# A nanobody against a patch of strands, loops and helix

Picture a leucine on the outside of a helix, a greasy side chain with acidic neighbors. It belongs to today's target, a dinitrogenase iron-molybdenum cofactor biosynthesis domain-containing protein from Bacteroidales, and our binder is a 117-residue nanobody.

Here is the target: MDNKKEYNAFRVAAASTDGGYTVDTHFGRASEFYIYQFFEGEWVYVEKRTVPPVCQNGSHSRESMEKTVECFSDCQYVTASRIGAGANALLAEKGIVAMALPGELLDALDKIYKYNEIQNLFK

And here is the starting nanobody: QLQLVESGGGLVQAGGSMRLSCAASGSVGHYRMGWHRQAPGKQRELVAAITFRKTTYDDSVKGRFTISRDNTKNTVYLQMNSLKVEDTAVYYCARLDLVFPRPVYYWGQGTQVTVSS

The predicted pose of the binder on its target:
Amino acid sequence: MDNKKEYNAFRVAAASTDGGYTVDTHFGRASEFYIYQFFEGEWVYVEKRTVPPVCQNGSHSRESMEKTVECFSDCQYVTASRIGAGANALLAEKGIVAMALPGELLDALDKIYKYNEIQNLFK
Amino acid sequence: QLQLVESGGGLVQAGGSMRLSCAASGSVGHYRMGWHRQAPGKQRELVAAITFRKTTYDDSVKGRFTISRDNTKNTVYLQMNSLKVEDTAVYYCARLDLVFPRPVYYWGQGTQVTVSS
Repeated sequence: MDNKKEYNAFRVAAASTDGGYTVDTHFGRASEFYIYQFFEGEWVYVEKRTVPPVCQNGSHSRESMEKTVECFSDCQYVTASRIGAGANALLAEKGIVAMALPGELLDALDKIYKYNEIQNLFK
Repeated sequence: QLQLVESGGGLVQAGGSMRLSCAASGSVGHYRMGWHRQAPGKQRELVAAITFRKTTYDDSVKGRFTISRDNTKNTVYLQMNSLKVEDTAVYYCARLDLVFPRPVYYWGQGTQVTVSS
């Protein structure tokens, strides 16, 4: 182990109802998120997180959304099949980039990786 | 806590084959799982790893060793073909957990593989 390598997490939370194969759920309705970390050149699974759904019947409270967003305080990105403007804004307040990337979960991770690389070119 | 138990090691002639098994007391399906080996007087080294999507092999075993897993049995395998005397080592199963502040490996107790010429 390289003792000079710092543990700087690059983590993504992905909403999934099928055991972590597909990004298939609206952020506000999702109860399960699969956390992946980019580590030593590859995406490595961290854990499944169970969170209370934020949005019921197309509506939400700021308090319930704040509780759910806090569950991702260690993540830089959150992905779901759809993400509402209110959720997007609150995630952005916490420095979390929200991306609507329905489809294969690992393909969504690859897209987020590419996006992140492009962002780092402008830093 | 997570327990990993290796089995399937033993004595084998050079050119032979052997399959190692690693039974886990918890899930292996999404995690990065690996086989490492340690020969006498050497550091433990990665042999093969499997993540949800990808397998990785040390150059010395590519084409001869295959890592796989059965998620319904929480078991990881290492199929070793065309064995060489240089493959003699204690083989360890590992699971990588990315916890704060530092990653943690869970290790099994190891199984001895001895390749005779």

Plausible as they may look, all the structures and binding effects I describe are predictions, not measurements. Numbering runs sequentially along each chain and follows no antibody scheme.

That leucine is the target's L106. At the start, the binder's CDR2 loop lies against it, CDR1 meets the target's Y36, E42 and Y45, and CDR3 covers the target's F39. A script chooses the edits, always in the binder, and each variant is ranked against the best design so far, which I'll call the template.

## CDR1 and the target's strands

Trial 1 introduces R32L and R102D, and predicted affinity falls sharply. In the template, R32 forms a salt bridge with target E42, while R102 only grazes target Y7. The variant cannot be placed reliably. Losing the bridge is a reasonable suspect, but we can't separate the edits.

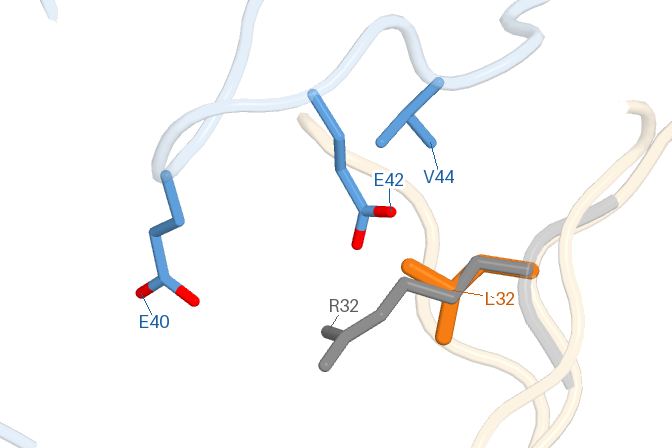
R32L overlaid on the template's pose, with the old side chain gray, the new one orange, and target E40, E42 and V44 blue. Throughout, dashed lines are the polar contacts of just the one model drawn; the discussion ignores those that don't recur across predictions.

Trial 2 evaluates H30N, which hurts modelled binding. The histidine hydrogen-bonds to the target's Y36 and G19 backbone and leans on its Y45. Asparagine yields no dependable pose, so in this template it may be unable to maintain those contacts.

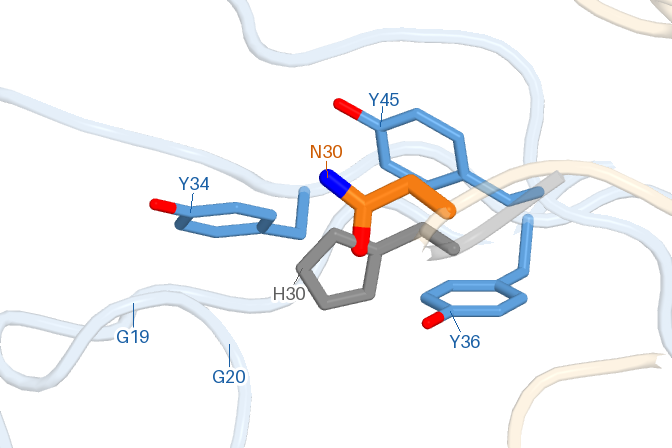
H30N overlaid on the template's pose, near target G19, Y36 and Y45.

## CDR2 at the helix, CDR1 among the tyrosines

Applied to the template in trial 3, K54R is predicted to favor binding. The lysine merely brushes target E42. In a shifted pose, arginine lies against target L106 and forms salt bridges with D107 and D110, probably helped by its longer reach and broad charged tip. Binder H30 gains target Y34, while binder L96 and L98 leave target F39. We carry K54R forward.

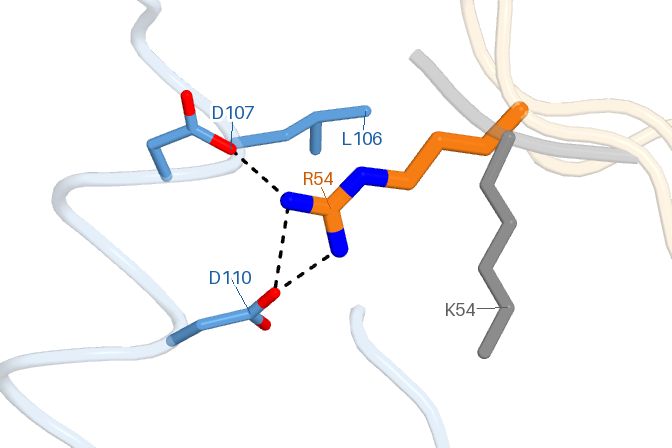
K54R with target L106, D107 and D110, the old binder overlaid on the new pose.

In trial 4, H30T gives a computed affinity that is badly compromised. The histidine reaches the target's G19 backbone and rests against its Y34 and Y45. We get no trustworthy structure, but a short, branched threonine may simply fail to reach that backbone.

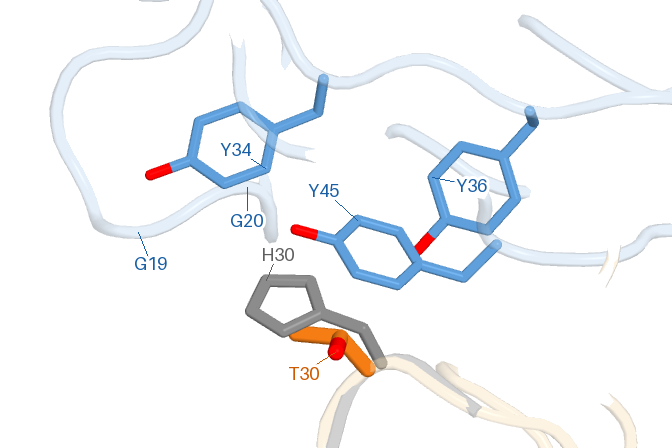
H30T overlaid on the template's pose, near target G19, Y34 and Y45.

Trial 5 assesses R54Y, and the binder is predicted to underperform the template by a wide margin. Its placement is uncertain. Tyrosine has no positive charge to offer target D107 and D110, which likely accounts for the loss.

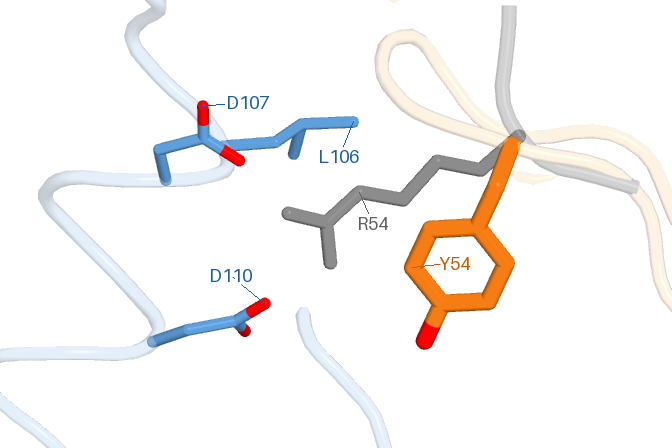
R54Y overlaid on the template's pose, beside target L106, D107 and D110.

In trial 6, the variant with H30Y and P103Y, modelled recognition of the target is far poorer. Template H30 fits beside target Y34 and Y45, and template P103 against target F39 and V44. A tyrosine could crowd either place, but with paired edits and no settled pose we can't say which.

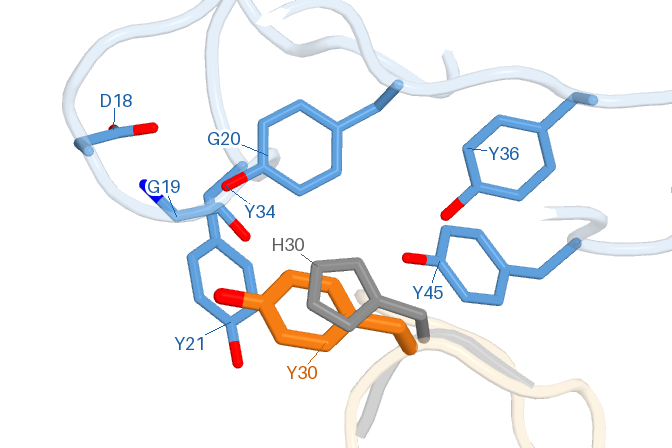
H30Y overlaid on the template's pose, near target G19, Y34, Y36 and Y45.

With G29P and R32L introduced in trial 7, predicted affinity drops steeply, and no clear binding mode emerges. Binder G29 has no steady partner, though proline could strain its loop. Leucine again removes the charge that pairs with target E42, and again a second edit clouds the interpretation.

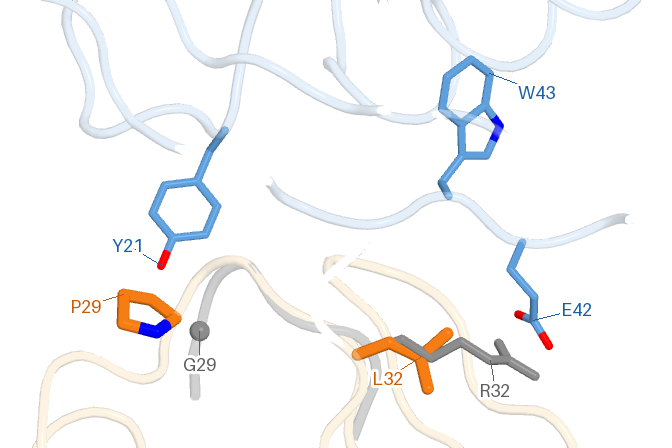
G29P and R32L overlaid on the template's pose, with target Y21, E42 and W43.

Trial 8 evaluates T51L, which greatly helps computed binding. Threonine hardly reaches target L106, whereas leucine settles against it, and the binder's neighboring F52 picks up target Y36. The likely benefit is that the larger nonpolar side chain shields more of L106 from water. T51L joins the template.

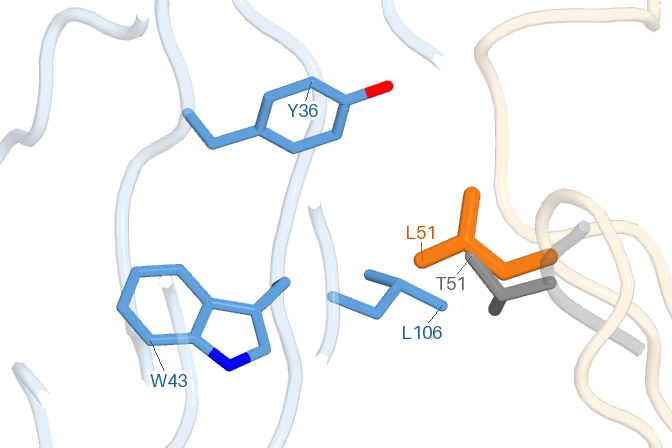
T51L with target Y36, W43 and L106.

Applied to this template in trial 9, R54Y strongly disfavors binding in the prediction and leaves the pose unresolved. Apparently the added cover over target L106 cannot make up for arginine's salt bridges to D107 and D110.

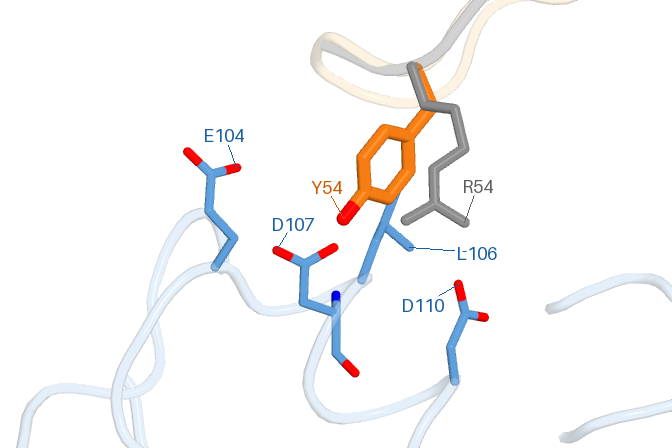
R54Y overlaid on the template's pose, beside target E104, L106, D107 and D110.

## CDR3 and the nonpolar strand surface

Introduced in trial 10, P103G gives a severely reduced predicted affinity. Proline's ring sits against target F39 and V44 and also stiffens CDR3. Glycine supplies neither surface nor stiffness. Either loss could matter, and we have no reliable structure to help us choose.

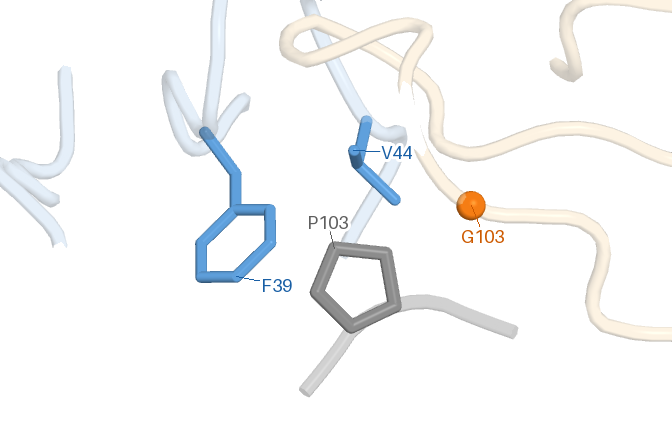
P103G overlaid on the template's pose, by target F39 and V44.

## The polar contacts of CDR1 and CDR2

Trial 11 assesses H30N on the current template, and the binder is predicted to fall far short of it. Histidine has hydrogen bonds involving the target's G19 and Y36, along with contact with its Y34 and Y45. Asparagine keeps only Y45. The pose shifts and binder L96 loses target E42, suggesting that this position helps seat the nanobody.

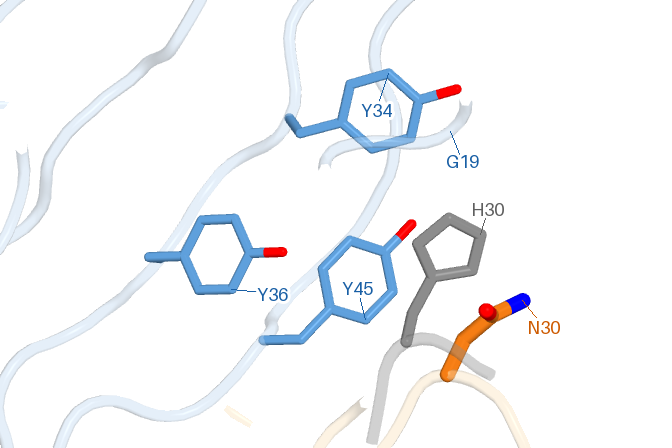
H30N with target G19, Y34, Y36 and Y45.

In the R54E variant of trial 12, computed recognition is much poorer. We can't locate the binder with confidence, but glutamate would bring a negative charge toward target D107 and D110, presumably turning attraction into repulsion.

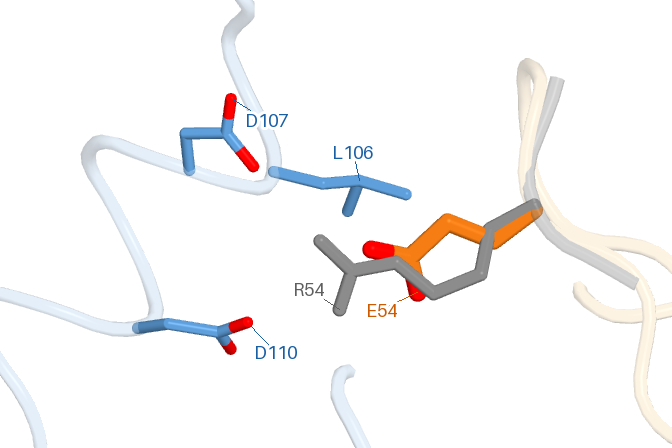
R54E overlaid on the template's pose, beside target L106, D107 and D110.

With R54N in trial 13, predicted affinity plunges, again without a firm pose. Asparagine can donate hydrogen bonds, but it is short and neutral. Polarity alone seems insufficient for the target's D107 and D110.

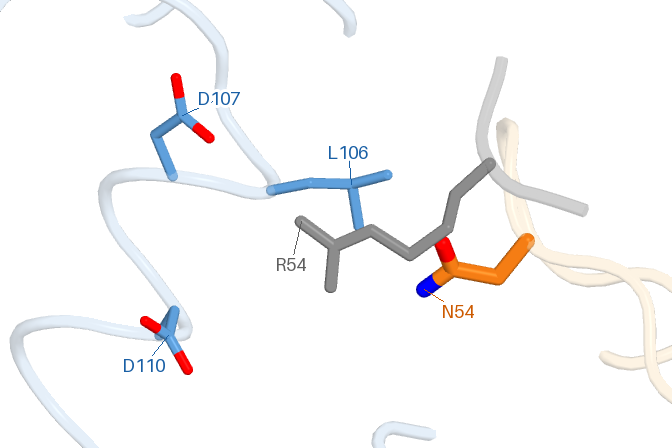
R54N with target L106, D107 and D110.

Trial 14 evaluates H30F, which does great harm to modelled binding. Phenylalanine keeps a flat ring but lacks histidine's nitrogens, so its side chain cannot hydrogen-bond to the target's G19 backbone. The variant's contacts are uncertain, but I infer that a ring alone is not enough.

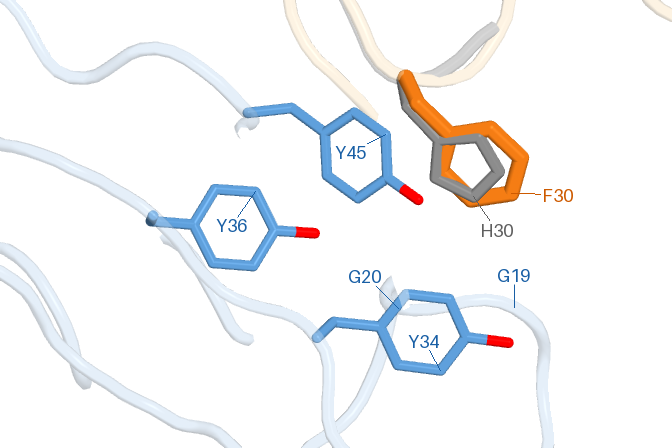
H30F with target G19, Y34, Y36 and Y45.

## Between the target's Y21 loop and its strands

Applied together in trial 15, G29V and F52L are predicted to favor binding. Valine meets target Y21, where glycine had no lasting contact. Leucine keeps phenylalanine's contacts with target G20, Y21, L105 and L106, giving up Y36, and the binder's framework R69 gains a hydrogen bond to Y21. Closer engagement of that tyrosine may be the benefit, though neither edit can claim it alone. Both go into the template.

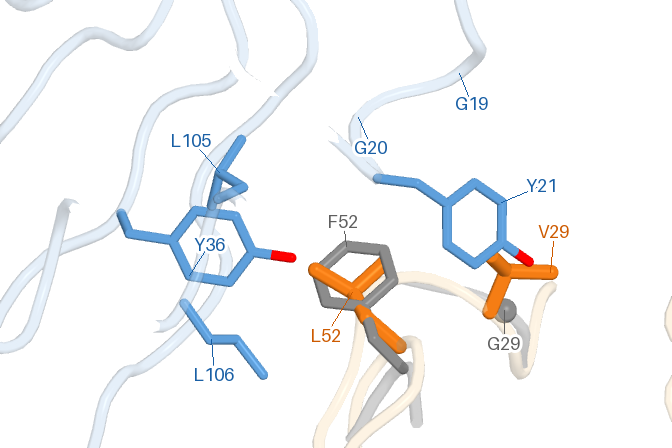
G29V and F52L with target G20, Y21, Y36, L105 and L106.

In trial 16, R32Y and L51G give an expected affinity that is heavily compromised. Tyrosine touches target V44 but gives up arginine's salt bridge to E42, and glycine lets go of target L106. The pose moves, and binder L52 loses target G20 and Y21. Either edit, or both, could be responsible.

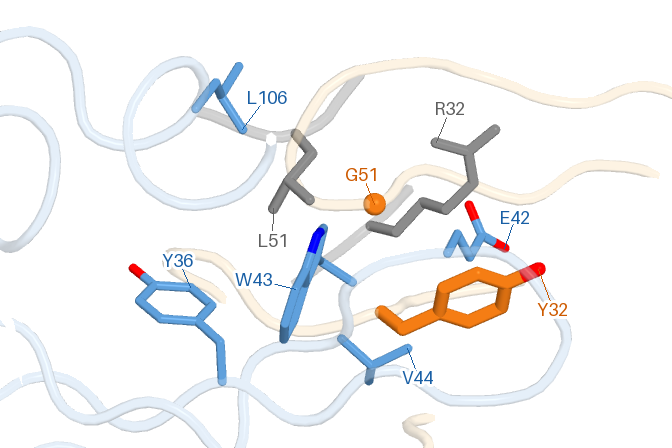
R32Y and L51G with target E42, V44 and L106.

Trial 17 assesses P101L with P103W, and the binder underperforms the template in the prediction. Yet leucine makes fuller contact with target F39, and tryptophan keeps target F39 and V44 while adding E42 and a hydrogen bond to E40. Elsewhere contacts come and go, with binder L98 gaining target V44 as binder L96 loses it. The contacts don't readily explain this result; removing the prolines may loosen the loop.

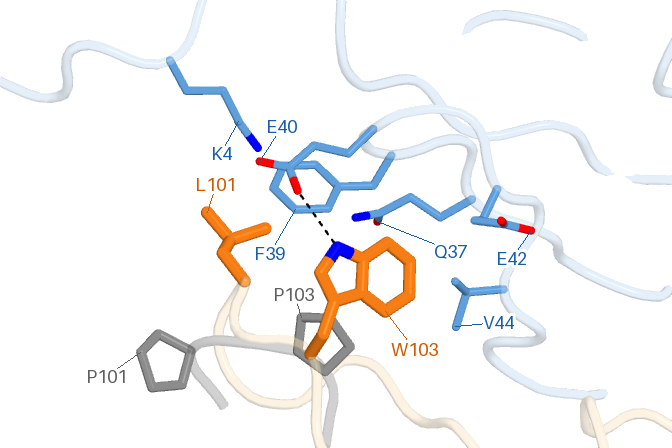
P101L and P103W with target F39, E40, E42 and V44, the old binder overlaid on the new pose.

In trial 18, the H30N variant of the present template, predicted recognition is essentially intact. This time asparagine reproduces histidine's hydrogen bonds with target G19 and Y36 and its contacts with Y34 and Y45. Perhaps binder V29 and L52 now hold the loop where a smaller polar side chain can do the job. With no clear gain, the template keeps histidine.

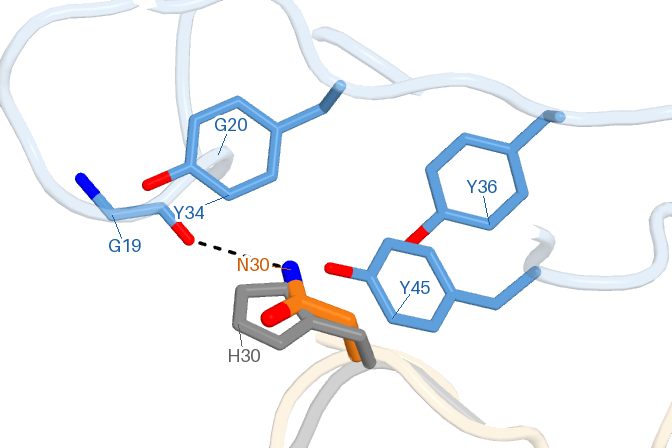
H30N with target G19, Y34, Y36 and Y45.

With L52N introduced in trial 19, computed affinity falls a long way. Asparagine still touches target Y21 and L106 and adds hydrogen bonds to the target's Y36 and G20 backbone, but it loses L105. Those bonds probably fail to repay the cost of moving an amide from water into a largely nonpolar hollow.

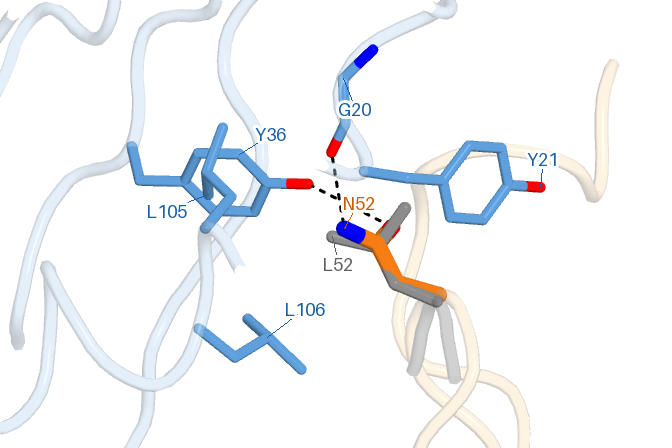
L52N with target G20, Y21, Y36, L105 and L106.

## The whole interface

The top-ranked design is the one from trial 15, carrying G29V, T51L, F52L and K54R. It is predicted to bind far better than the start, with a confidently modelled interface.

Here is its sequence: QLQLVESGGGLVQAGGSMRLSCAASGSVVHYRMGWHRQAPGKQRELVAAILLRRTTYDDSVKGRFTISRDNTKNTVYLQMNSLKVEDTAVYYCARLDLVFPRPVYYWGQGTQVTVSS

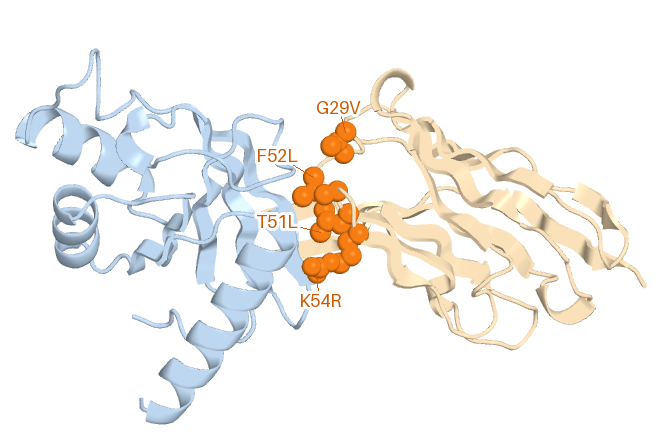
The final complex, with the target pale blue, the binder pale orange, and side chains that differ from the start as orange spheres.

So what does this target want? At its helix, the predictions favor nonpolar cover beside positive charge: binder leucines at 51 and 52 against target L106, and arginine at 54 reaching target D107 and D110. Phenylalanine also serves at 52, and leucine's advantage appears only together with binder V29, which meets target Y21.

On the strands, they favor a compact hydrogen-bonding side chain at binder position 30, next to the target's G19 backbone and its Y34 and Y45. Histidine serves throughout, while asparagine matches it in just one setting. They also favor keeping binder P103 against target F39 and V44, and binder R32 opposite target E42, although R32 is never edited alone.

In the binder, the predictions argue against neutral or acidic replacements at 54, threonine or larger aromatic rings at 30, asparagine at 52 and glycine at 103. And they favor a side chain that suits its surroundings over one that merely adds contacts.